# Designing a minibinder against cerato-platanin

The binder covers a largely hydrophobic surface of cerato-platanin from Nectriaceae, made of strands, short helical stretches and loops. The design is a 94-residue minibinder that faces this surface mainly with helices 1 and 4. All structures here are computed, and every outcome rests on a prediction rather than a measured affinity.

Target sequence: MHIMKFEIIATLVYSISAISVTYNTIYDQGSTPISQLACYKEGAGLVPDFPYPEGDTLSSISPRIMGFDAIDGPDSLSCGSCWVLVYEGEAQPFLAVDRAKSGIALSLEGMDSLTGGKAEGLGRIEVNATQVSLLSCGLYVPPGSEL

Starting design: NKAVLKVLIKTAKDAVKHYYENGLITKEEYEELDSMIDRLEELADYPSEEALEVMESLLDSMEKILKGKELSEEGVEIMELVIEMAKEEVAENQ

Structure prediction before any mutation:
């Protein structure tokens, strides 16, 4: 019996209305060490443990990351959460791996993807955020590792 | 929300493509699953009680293809969310 299907529906209901988004160009720099991200834990890497490519900088992980003010360190339950951000009918997924001072911080490229290239001109937008499966952030579990 | 729906559909399509590229499903299975996801998206764009029945049947077919391969059912779970969003829209229009 596949009882877990009903539990998945409950997990995917979490949404936040009108959360503030700004950009931080440090997320556009592929050379930024992953050790600077709040979800990094020395000896463990980015937490929770994800199937990331080999490497220790942003160039080795997904370009669609975000800082999130719900994150206060590597033990935060928000670390490694995937969020669809919606702005004026445009929607994109982002992986939460860092803290932010307030709301959400994206790369400039990430905010441009939501705004049609208007991130610098707008400076700050409000979006709706919906938590979704890590699959939306391109994180796949290797075959046979699922229990 | 139609924008979230688009992301979920893309997520499901990307997942089945990933399974195919890694040799976990055949080309024929990939094409069948990809087509079912397209059909499910069409039905979710204009949900009705009749469309929901077809969407549930599509989900059952997708589960059968994936279940025998010991693959993650996360793609199926995403399509369950698409169906739940469609159900909410039908309920709101009544």
């Amino acid at each position: 019996m596949h009882i877990m299907k009903f539990e998945i529906i409950a997990t995917l209901v979490y949404s936040i209305s009108a959360i503030s988004v700004t950009y931080n160009t440090i997320y556009d720099q592929g050379s930024t060490p992953i050790s600077q991200l709040a979800c990094y834990k020395e000896g463990a890497g980015l937490v929770p443990d994800f199937p990331y490519p080999e490497g220790d900088t942003l160039s080795s992980i997904s370009p669609r990351i975000m800082g999130f003010d719900a994150i206060d360190g590597p033990d935060s339950l928000s670390c490694g959460s995937c969020w669809v951000l919606v702005y004026e009918g445009e929607a994109q997924p982002f992986l939460a791996v860092d803290r932010a001072k307030s709301g959400i911080a994206l790369s400039l490229e990430g905010m441009d993807s939501l705004t049609g290239g208007k991130a610098e001109g707008l400076g700050r937008i409000e979006v709706n955020a919906t938590q979704v499966s890590l699959l939306s952030c391109g994180l796949y579990v290797p075959p046979g590792s699922e229990l | 929300n139609k924008a979230v729906l688009k992301v979920l559909i893309k997520t499901a399509k990307d997942a089945v493509k990933h399974y195919y590229e890694n040799g976990l499903i055949t080309k024929e299975e990939y094409e069948e699953l990809d087509s079912m996801i397209d059909r499910l998206e069409e039905l979710a764009d204009y949900p009705s009680e009749e469309a929901l029945e077809v969407m549930e049947s599509l989900l059952d077919s997708m589960e059968k293809i994936l279940k025998g391969k010991e693959l993650s059912e996360e793609g199926v779970e995403i399509m369950e969310l698409v169906i739940e969003m469609a159900k909410e829209e039908v309920a709101e229009n009544q």

At the start, binder helix 1 lies across the target's Val84, Val86, Ala91, Val132, Leu135, Ser136 and Tyr140. Helix 4 meets the target's Ser133, Leu135, Lys5 and Ile9. Each round makes replacements in the running best, initially the starting design, and is compared with it.

## Round 1

Problem: What does L81N/E84P, in binder helix 4, do to predicted affinity?

Solution: It stays about the same, and the starting design remains the running best. Binder Leu81 has no steady contact, and Asn81 only grazes target Thr11 and Ser133. Pro84 gives up the contact of Glu84 with target Ile9 and brushes Thr11. As the pose shifts, binder Met79 gains target Phe6 while binder Glu80 loses target Lys5, so gains and losses may cancel.

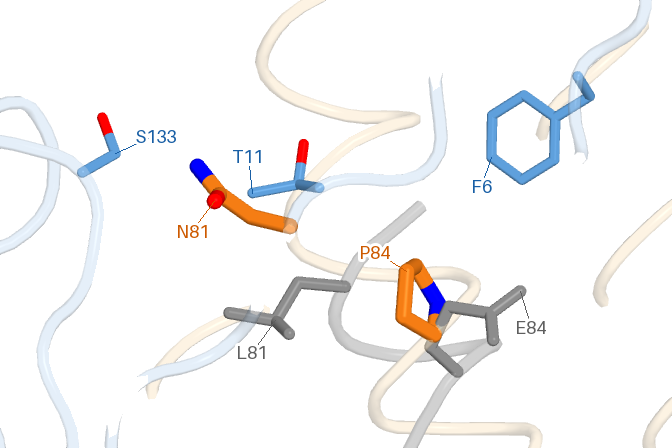
L81N/E84P near target Phe6, Thr11 and Ser133, with the old binder laid onto the new pose, old side chains gray, new ones orange and target residues blue. The close-ups each come from a single predicted structure, whose polar contacts are dashed; a bond that most other predictions lack is treated as absent in the text.

## Round 2

Problem: How does the design fare with V7N/E80W, in helices 1 and 4?

Solution: Predicted affinity is far lower, and the pair is dropped. Beforehand, binder Val7 rests on target Val84 and Ala91, and binder Glu80 on target Lys5. The variant cannot be placed confidently. A polar amide probably suits the greasy Val84 patch poorly, though the bulky Trp80 could also be responsible.

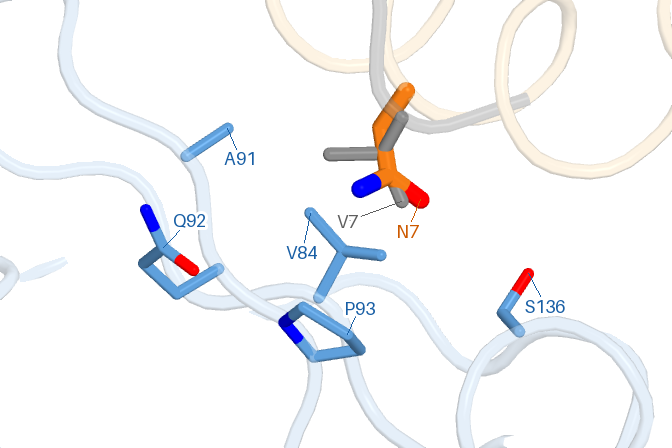
V7N with target Val84, Ala91, Gln92, Pro93 and Ser136.

## Round 3

Problem: What follows from V4H/I78V, again in helices 1 and 4?

Solution: Predicted affinity falls sharply, so neither is kept. Binder Val4 lightly touches target Val84, Val86, Ala91 and Thr130, while binder Ile78 lies against target Ser133 and Leu135. No reliable pose emerges for the variant. Histidine may be too large and polar for the first site, or valine too short for the second.

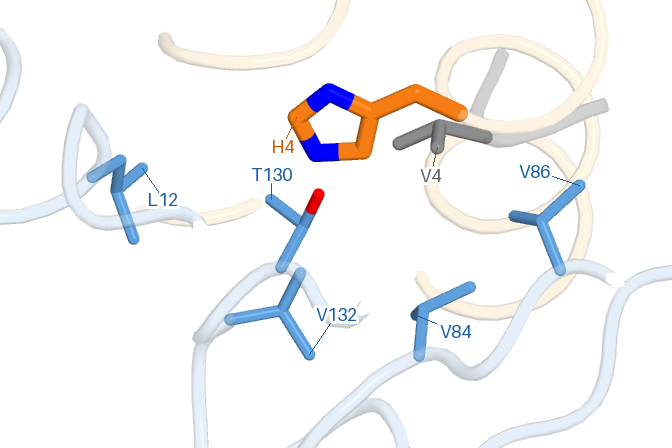
V4H with target Leu12, Val84, Val86, Thr130 and Val132, the variant laid onto the earlier design's pose.

## Round 4

Problem: What happens when V7A/L81F shrinks one side chain and enlarges another?

Solution: The variant has much lower predicted affinity and is discarded. Its placement is too uncertain to give contacts. Alanine probably cannot cover target Val84 and Ala91 as binder Val7 does. Phe81 replaces a residue without a steady partner, and its share of the loss is unknown.

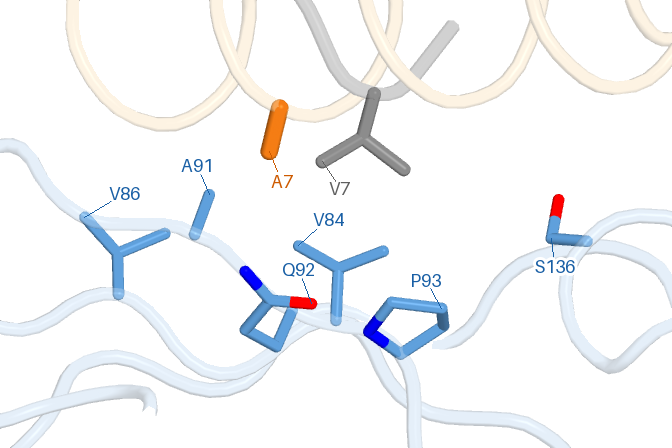
V7A with target Val84, Val86, Ala91, Gln92, Pro93 and Ser136.

## Round 5

Problem: Does A3D/E77S, in helices 1 and 4, alter predicted affinity?

Solution: Hardly, and the running best stands. Binder Asp3 keeps the contacts of Ala3 with target Val86 and Gly89. Binder position 77 goes from grazing target Ile8 to resting on Ile9, while the shifted pose separates binder Glu80 from target Lys5.

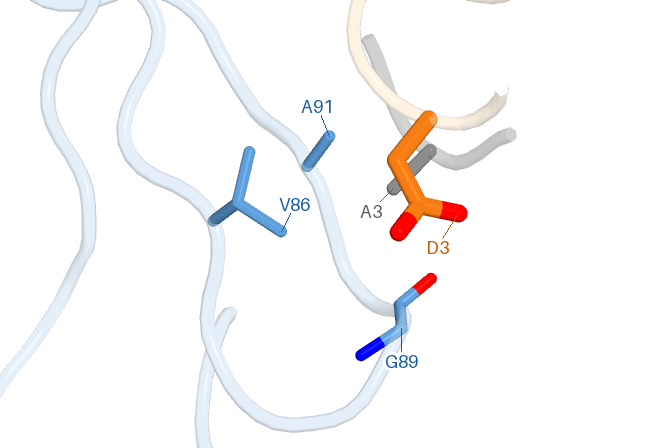
A3D with target Val86, Gly89 and Ala91.

## Round 6

Problem: What comes of L24Y/E77F, which puts aromatic rings in a loop and in helix 4?

Solution: Predicted affinity is essentially unchanged, and the pair is not kept. Binder Tyr24 loses the hold of Leu24 on target Pro143. Binder Phe77 settles on target Ile9, whereas Glu77 only brushes Ile8. One hydrophobic contact may simply offset the other.

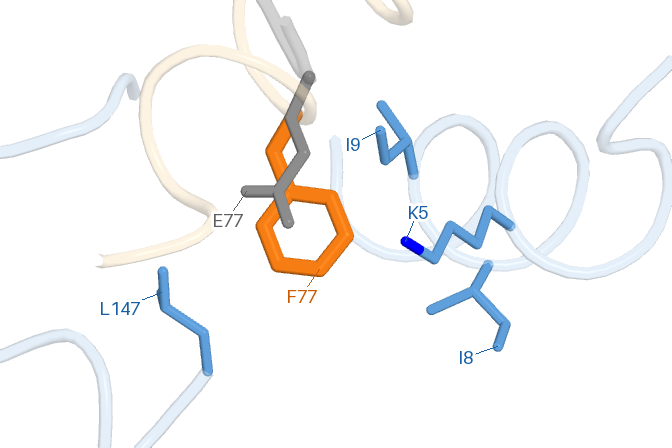
E77F with target Lys5, Ile8, Ile9 and Leu147.

## Round 7

Problem: How does E77L/L81Y, on neighbouring turns of helix 4, compare?

Solution: It is level in predicted affinity, so the starting design stays. Binder Leu77 finds no steady partner. Binder Tyr81 reaches target Ile9 and Val13, which Leu81 does not, but binder Ala3 loses target Val86. Added contact with the target's N-terminal segment brings no net gain here.

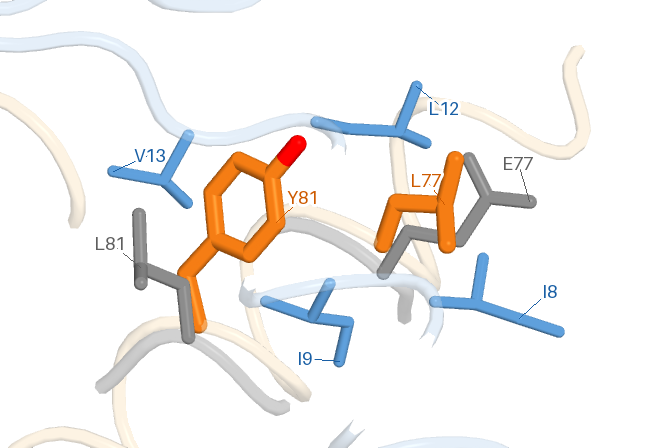
E77L/L81Y with target Ile8, Ile9, Leu12 and Val13.

## Round 8

Problem: What is the effect of E70N/L71I, in the loop before helix 4?

Solution: Predicted affinity is far higher, and this becomes the running best. Binder Glu70 has no steady contact and Leu71 just grazes target Glu146. Both Asn70 and Ile71 lightly touch target Pro143, which binder Leu24 lets go. These faint contacts do not explain the gain. Removing a negative charge near the target's acidic tail, or reshaping the loop, might contribute.

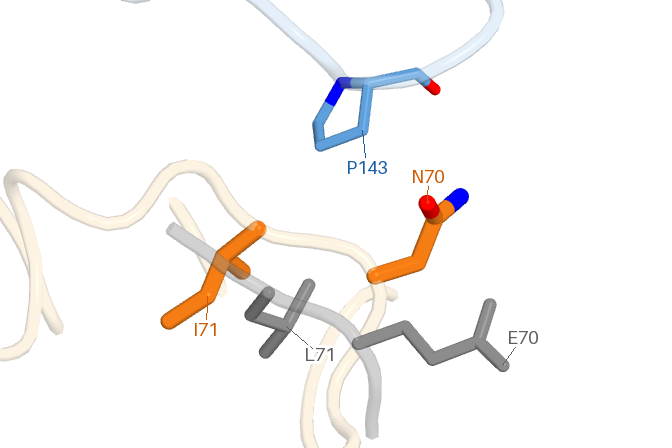
E70N/L71I near target Pro143, with the old binder laid onto the new pose.

## Round 9

Problem: With Asn70 and Ile71 in place, what does D14A/E84W do in helices 1 and 4?

Solution: It lowers predicted affinity and is set aside. Binder Ala14 skims target Tyr140, as Asp14 does. Binder Glu84 has no steady contact in the running best, and Trp84 gains target Val13, but binder Val4 loses target Thr130. The new ring may not make up for looser seating of helix 1.

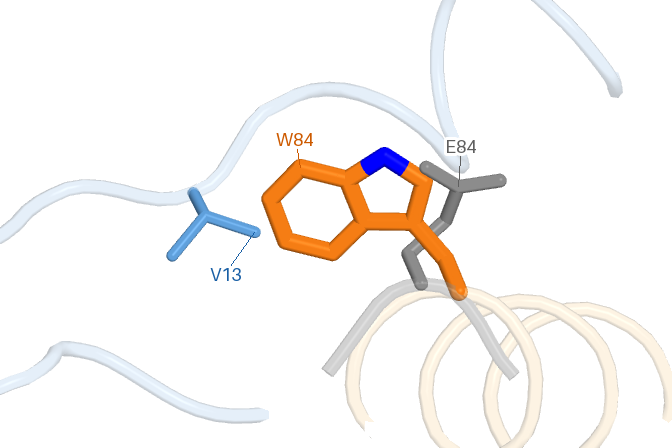
E84W near target Val13, with the old binder laid onto the new pose.

## Round 10

Problem: How do the charge changes of A3D/E53K, in helices 1 and 3, play out?

Solution: Predicted affinity drops, and the running best is retained. The pose shifts, with binder Asp3 touching target Gly89 as well as the Val86 that Ala3 meets. Binder position 53 has no steady contact either way. A3D is part of a neutral pair in round 5, so Lys53 or the changed background may matter; the contacts do not say.

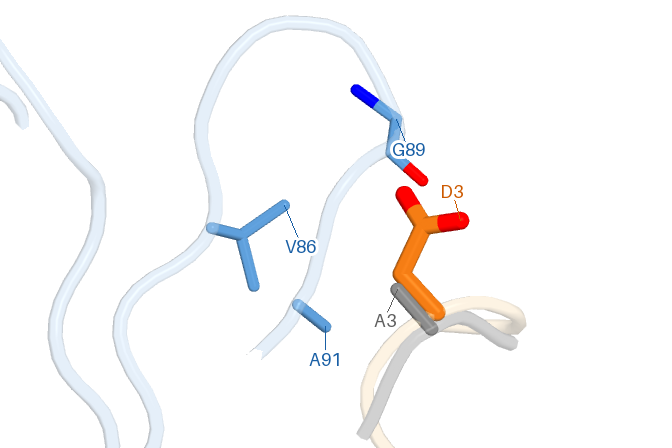
A3D with target Val86, Gly89 and Ala91.

## Round 11

Problem: What about N1S/A91G, near the two ends of the binder?

Solution: Predicted affinity barely moves, and neither is carried forward. Binder Ser1 brushes target Val86 just as Asn1 does, and binder position 91 has no steady partner before or after. A pose shift brings binder Met85 onto target Val13, without evident benefit.

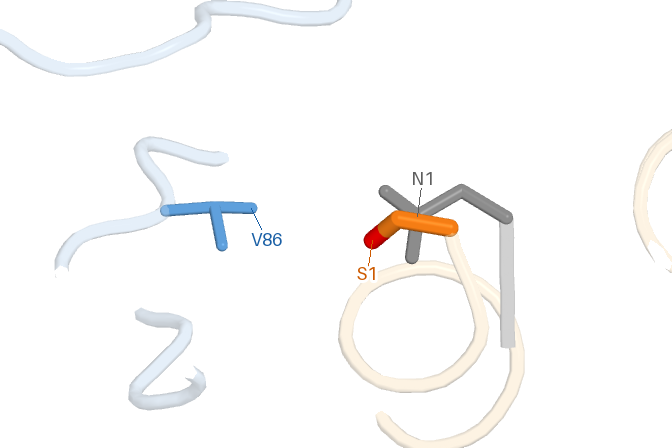
N1S with target Val86.

## Round 12

Problem: What results from removing negative charges in helices 3 and 4 with E56V/E88N?

Solution: The result is lower predicted affinity, and the pair is dropped. Binder position 56 makes no steady contact in either form, and Asn88 loses the faint touch of Glu88 on target Leu12. That explains little. Valine and asparagine favor helices less than glutamate does, so the cost may lie within the binder.

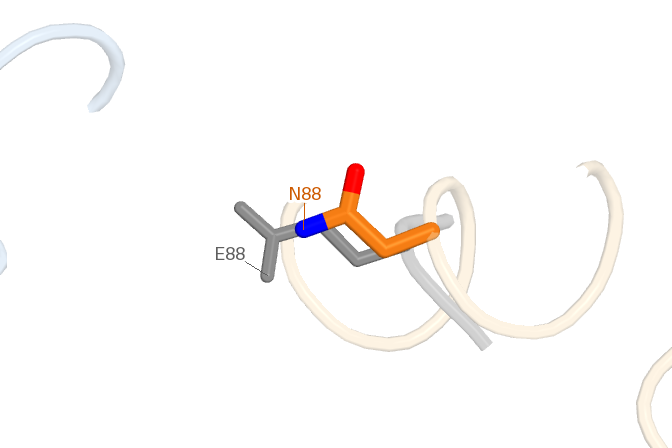
E88N with the old binder laid onto the new pose and no target residue close enough to be drawn.

## Round 13

Problem: How does helix 1 respond to A15S/H18N?

Solution: Predicted affinity is much lower, and the running best stays. Binder His18 lies against target Tyr140, which Asn18 only grazes. Binder position 15 trades a light touch on Tyr140 for one on target Leu135. In the shifted pose, binder Leu24 and Val76 gain target Pro143 and Met4, respectively. Weaker coverage of the tyrosine ring is a plausible cause, though neither replacement is tested alone.

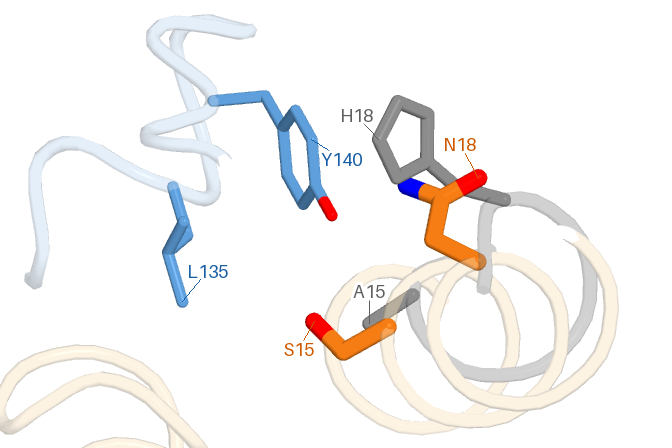
A15S/H18N with target Leu135 and Tyr140.

## Round 14

Problem: What happens when V7F/I78H puts rings in helices 1 and 4?

Solution: Predicted affinity rises, making this the running best. Binder Phe7 keeps the contacts of Val7 with target Val84 and Ala91 and extends to Pro93 and Ser136. Binder His78 stays on target Leu135, like Ile78, and also lies against Ser133 and hydrogen-bonds to it. As the pose shifts, binder Leu81 gains target Val132, and binder Thr11 loses its hydrogen bond to target Ser136.

Fuller coverage of a hydrophobic patch would fit the losses in the pairs containing Asn7 and Ala7. The new hydrogen bond could matter too, so the credit cannot be divided.

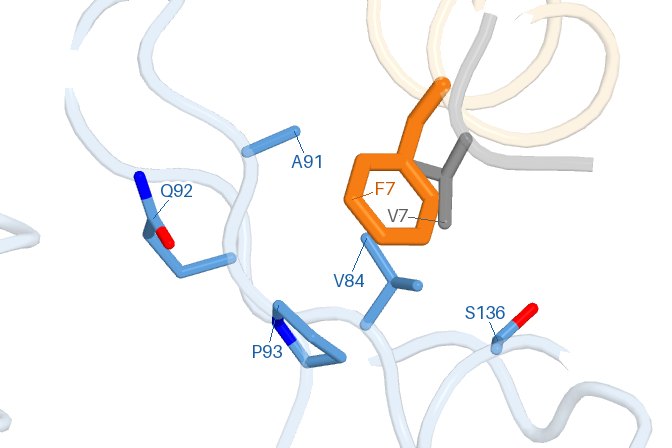
V7F with target Val84, Ala91, Gln92, Pro93 and Ser136.

## Round 15

Problem: With Phe7 and His78 added, how does H18N/I71F fare in helix 1 and the loop before helix 4?

Solution: Predicted affinity holds steady, and the running best is unchanged. This time binder Asn18 stays against target Tyr140, as His18 does. Binder position 71 has no steady contact in either form. Binder Leu81 gains target Val13, while binder Ala3 loses target Val86. Histidine thus seems dispensable here, suggesting that the loss in round 13 involves Ser15 or the earlier background.

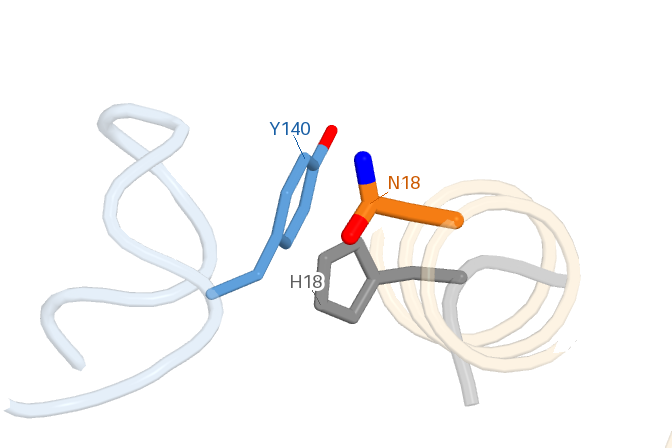
H18N with target Tyr140.

## Round 16

Problem: What does D14P/H18D do in helix 1?

Solution: Predicted affinity is lower, and the pair is not kept. Binder Pro14 still grazes target Tyr140, and Asp18 still rests on it. The pose shifts, however: binder Ala3, Phe7 and Thr11 lose target Val86, Ser136 and Leu135, respectively, while binder Leu24 regains target Pro143. Proline may distort the helix, though a charge beside the tyrosine could also cost something.

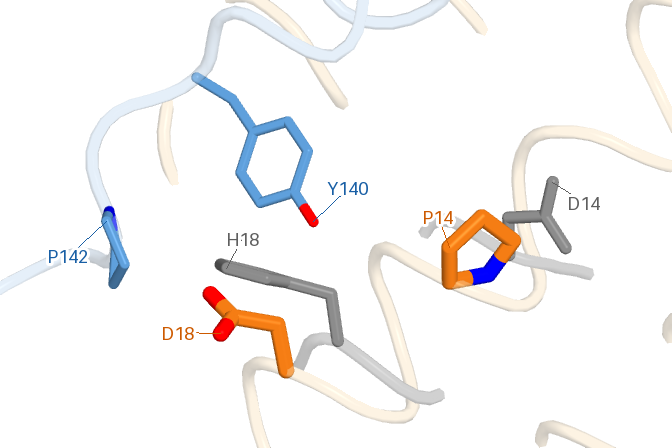
D14P/H18D with target Tyr140 and Pro142.

## What this target wants from a binder

The overall best is the round 14 design, carrying V7F/E70N/L71I/I78H. Its modelled interface is confident, and its predicted affinity is far higher than that of the start.

Final design: NKAVLKFLIKTAKDAVKHYYENGLITKEEYEELDSMIDRLEELADYPSEEALEVMESLLDSMEKILKGKNISEEGVEHMELVIEMAKEEVAENQ

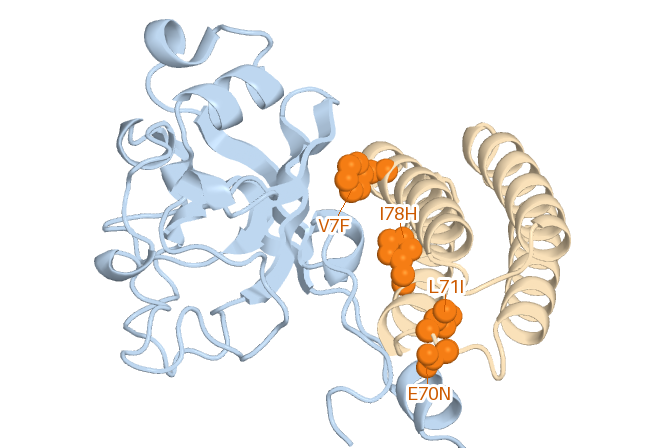
The final complex, with the target pale blue, the binder pale orange and side chains that differ from the start as orange spheres.

On binder helix 1, the predictions favor a large hydrophobic side chain at position 7, with phenylalanine spanning target Val84, Ala91, Pro93 and Ser136. Around it, binder Ala3, Val4 and Leu8 cover target Val86, Thr130 and Val132, and binder Thr11 meets target Leu135 and Ser136. Binder Ala15 and His18 cover target Tyr140, although asparagine can serve at 18 in the final background.

On helix 4, they favor a residue at 78 that can both cover target Leu135 and hydrogen-bond to Ser133, as histidine does. Binder Glu74 also meets Leu135, and Leu81 rests on target Thr11, Val132 and Ser133. Binder Glu84, Met85 and Glu88 surround target Val13. The preceding loop does best with the Asn70/Ile71 pair, for unclear reasons. Binder Glu73 sits near the like charge of target Glu7, a possible cost that remains untested.

The predictions disfavor variants with a small or polar residue at binder position 7, histidine at 4, serine at 15, or alanine or proline at 14, although each is seen only alongside another replacement. Extra contacts with target Ile9 or Val13 are not enough to raise predicted affinity in these rounds.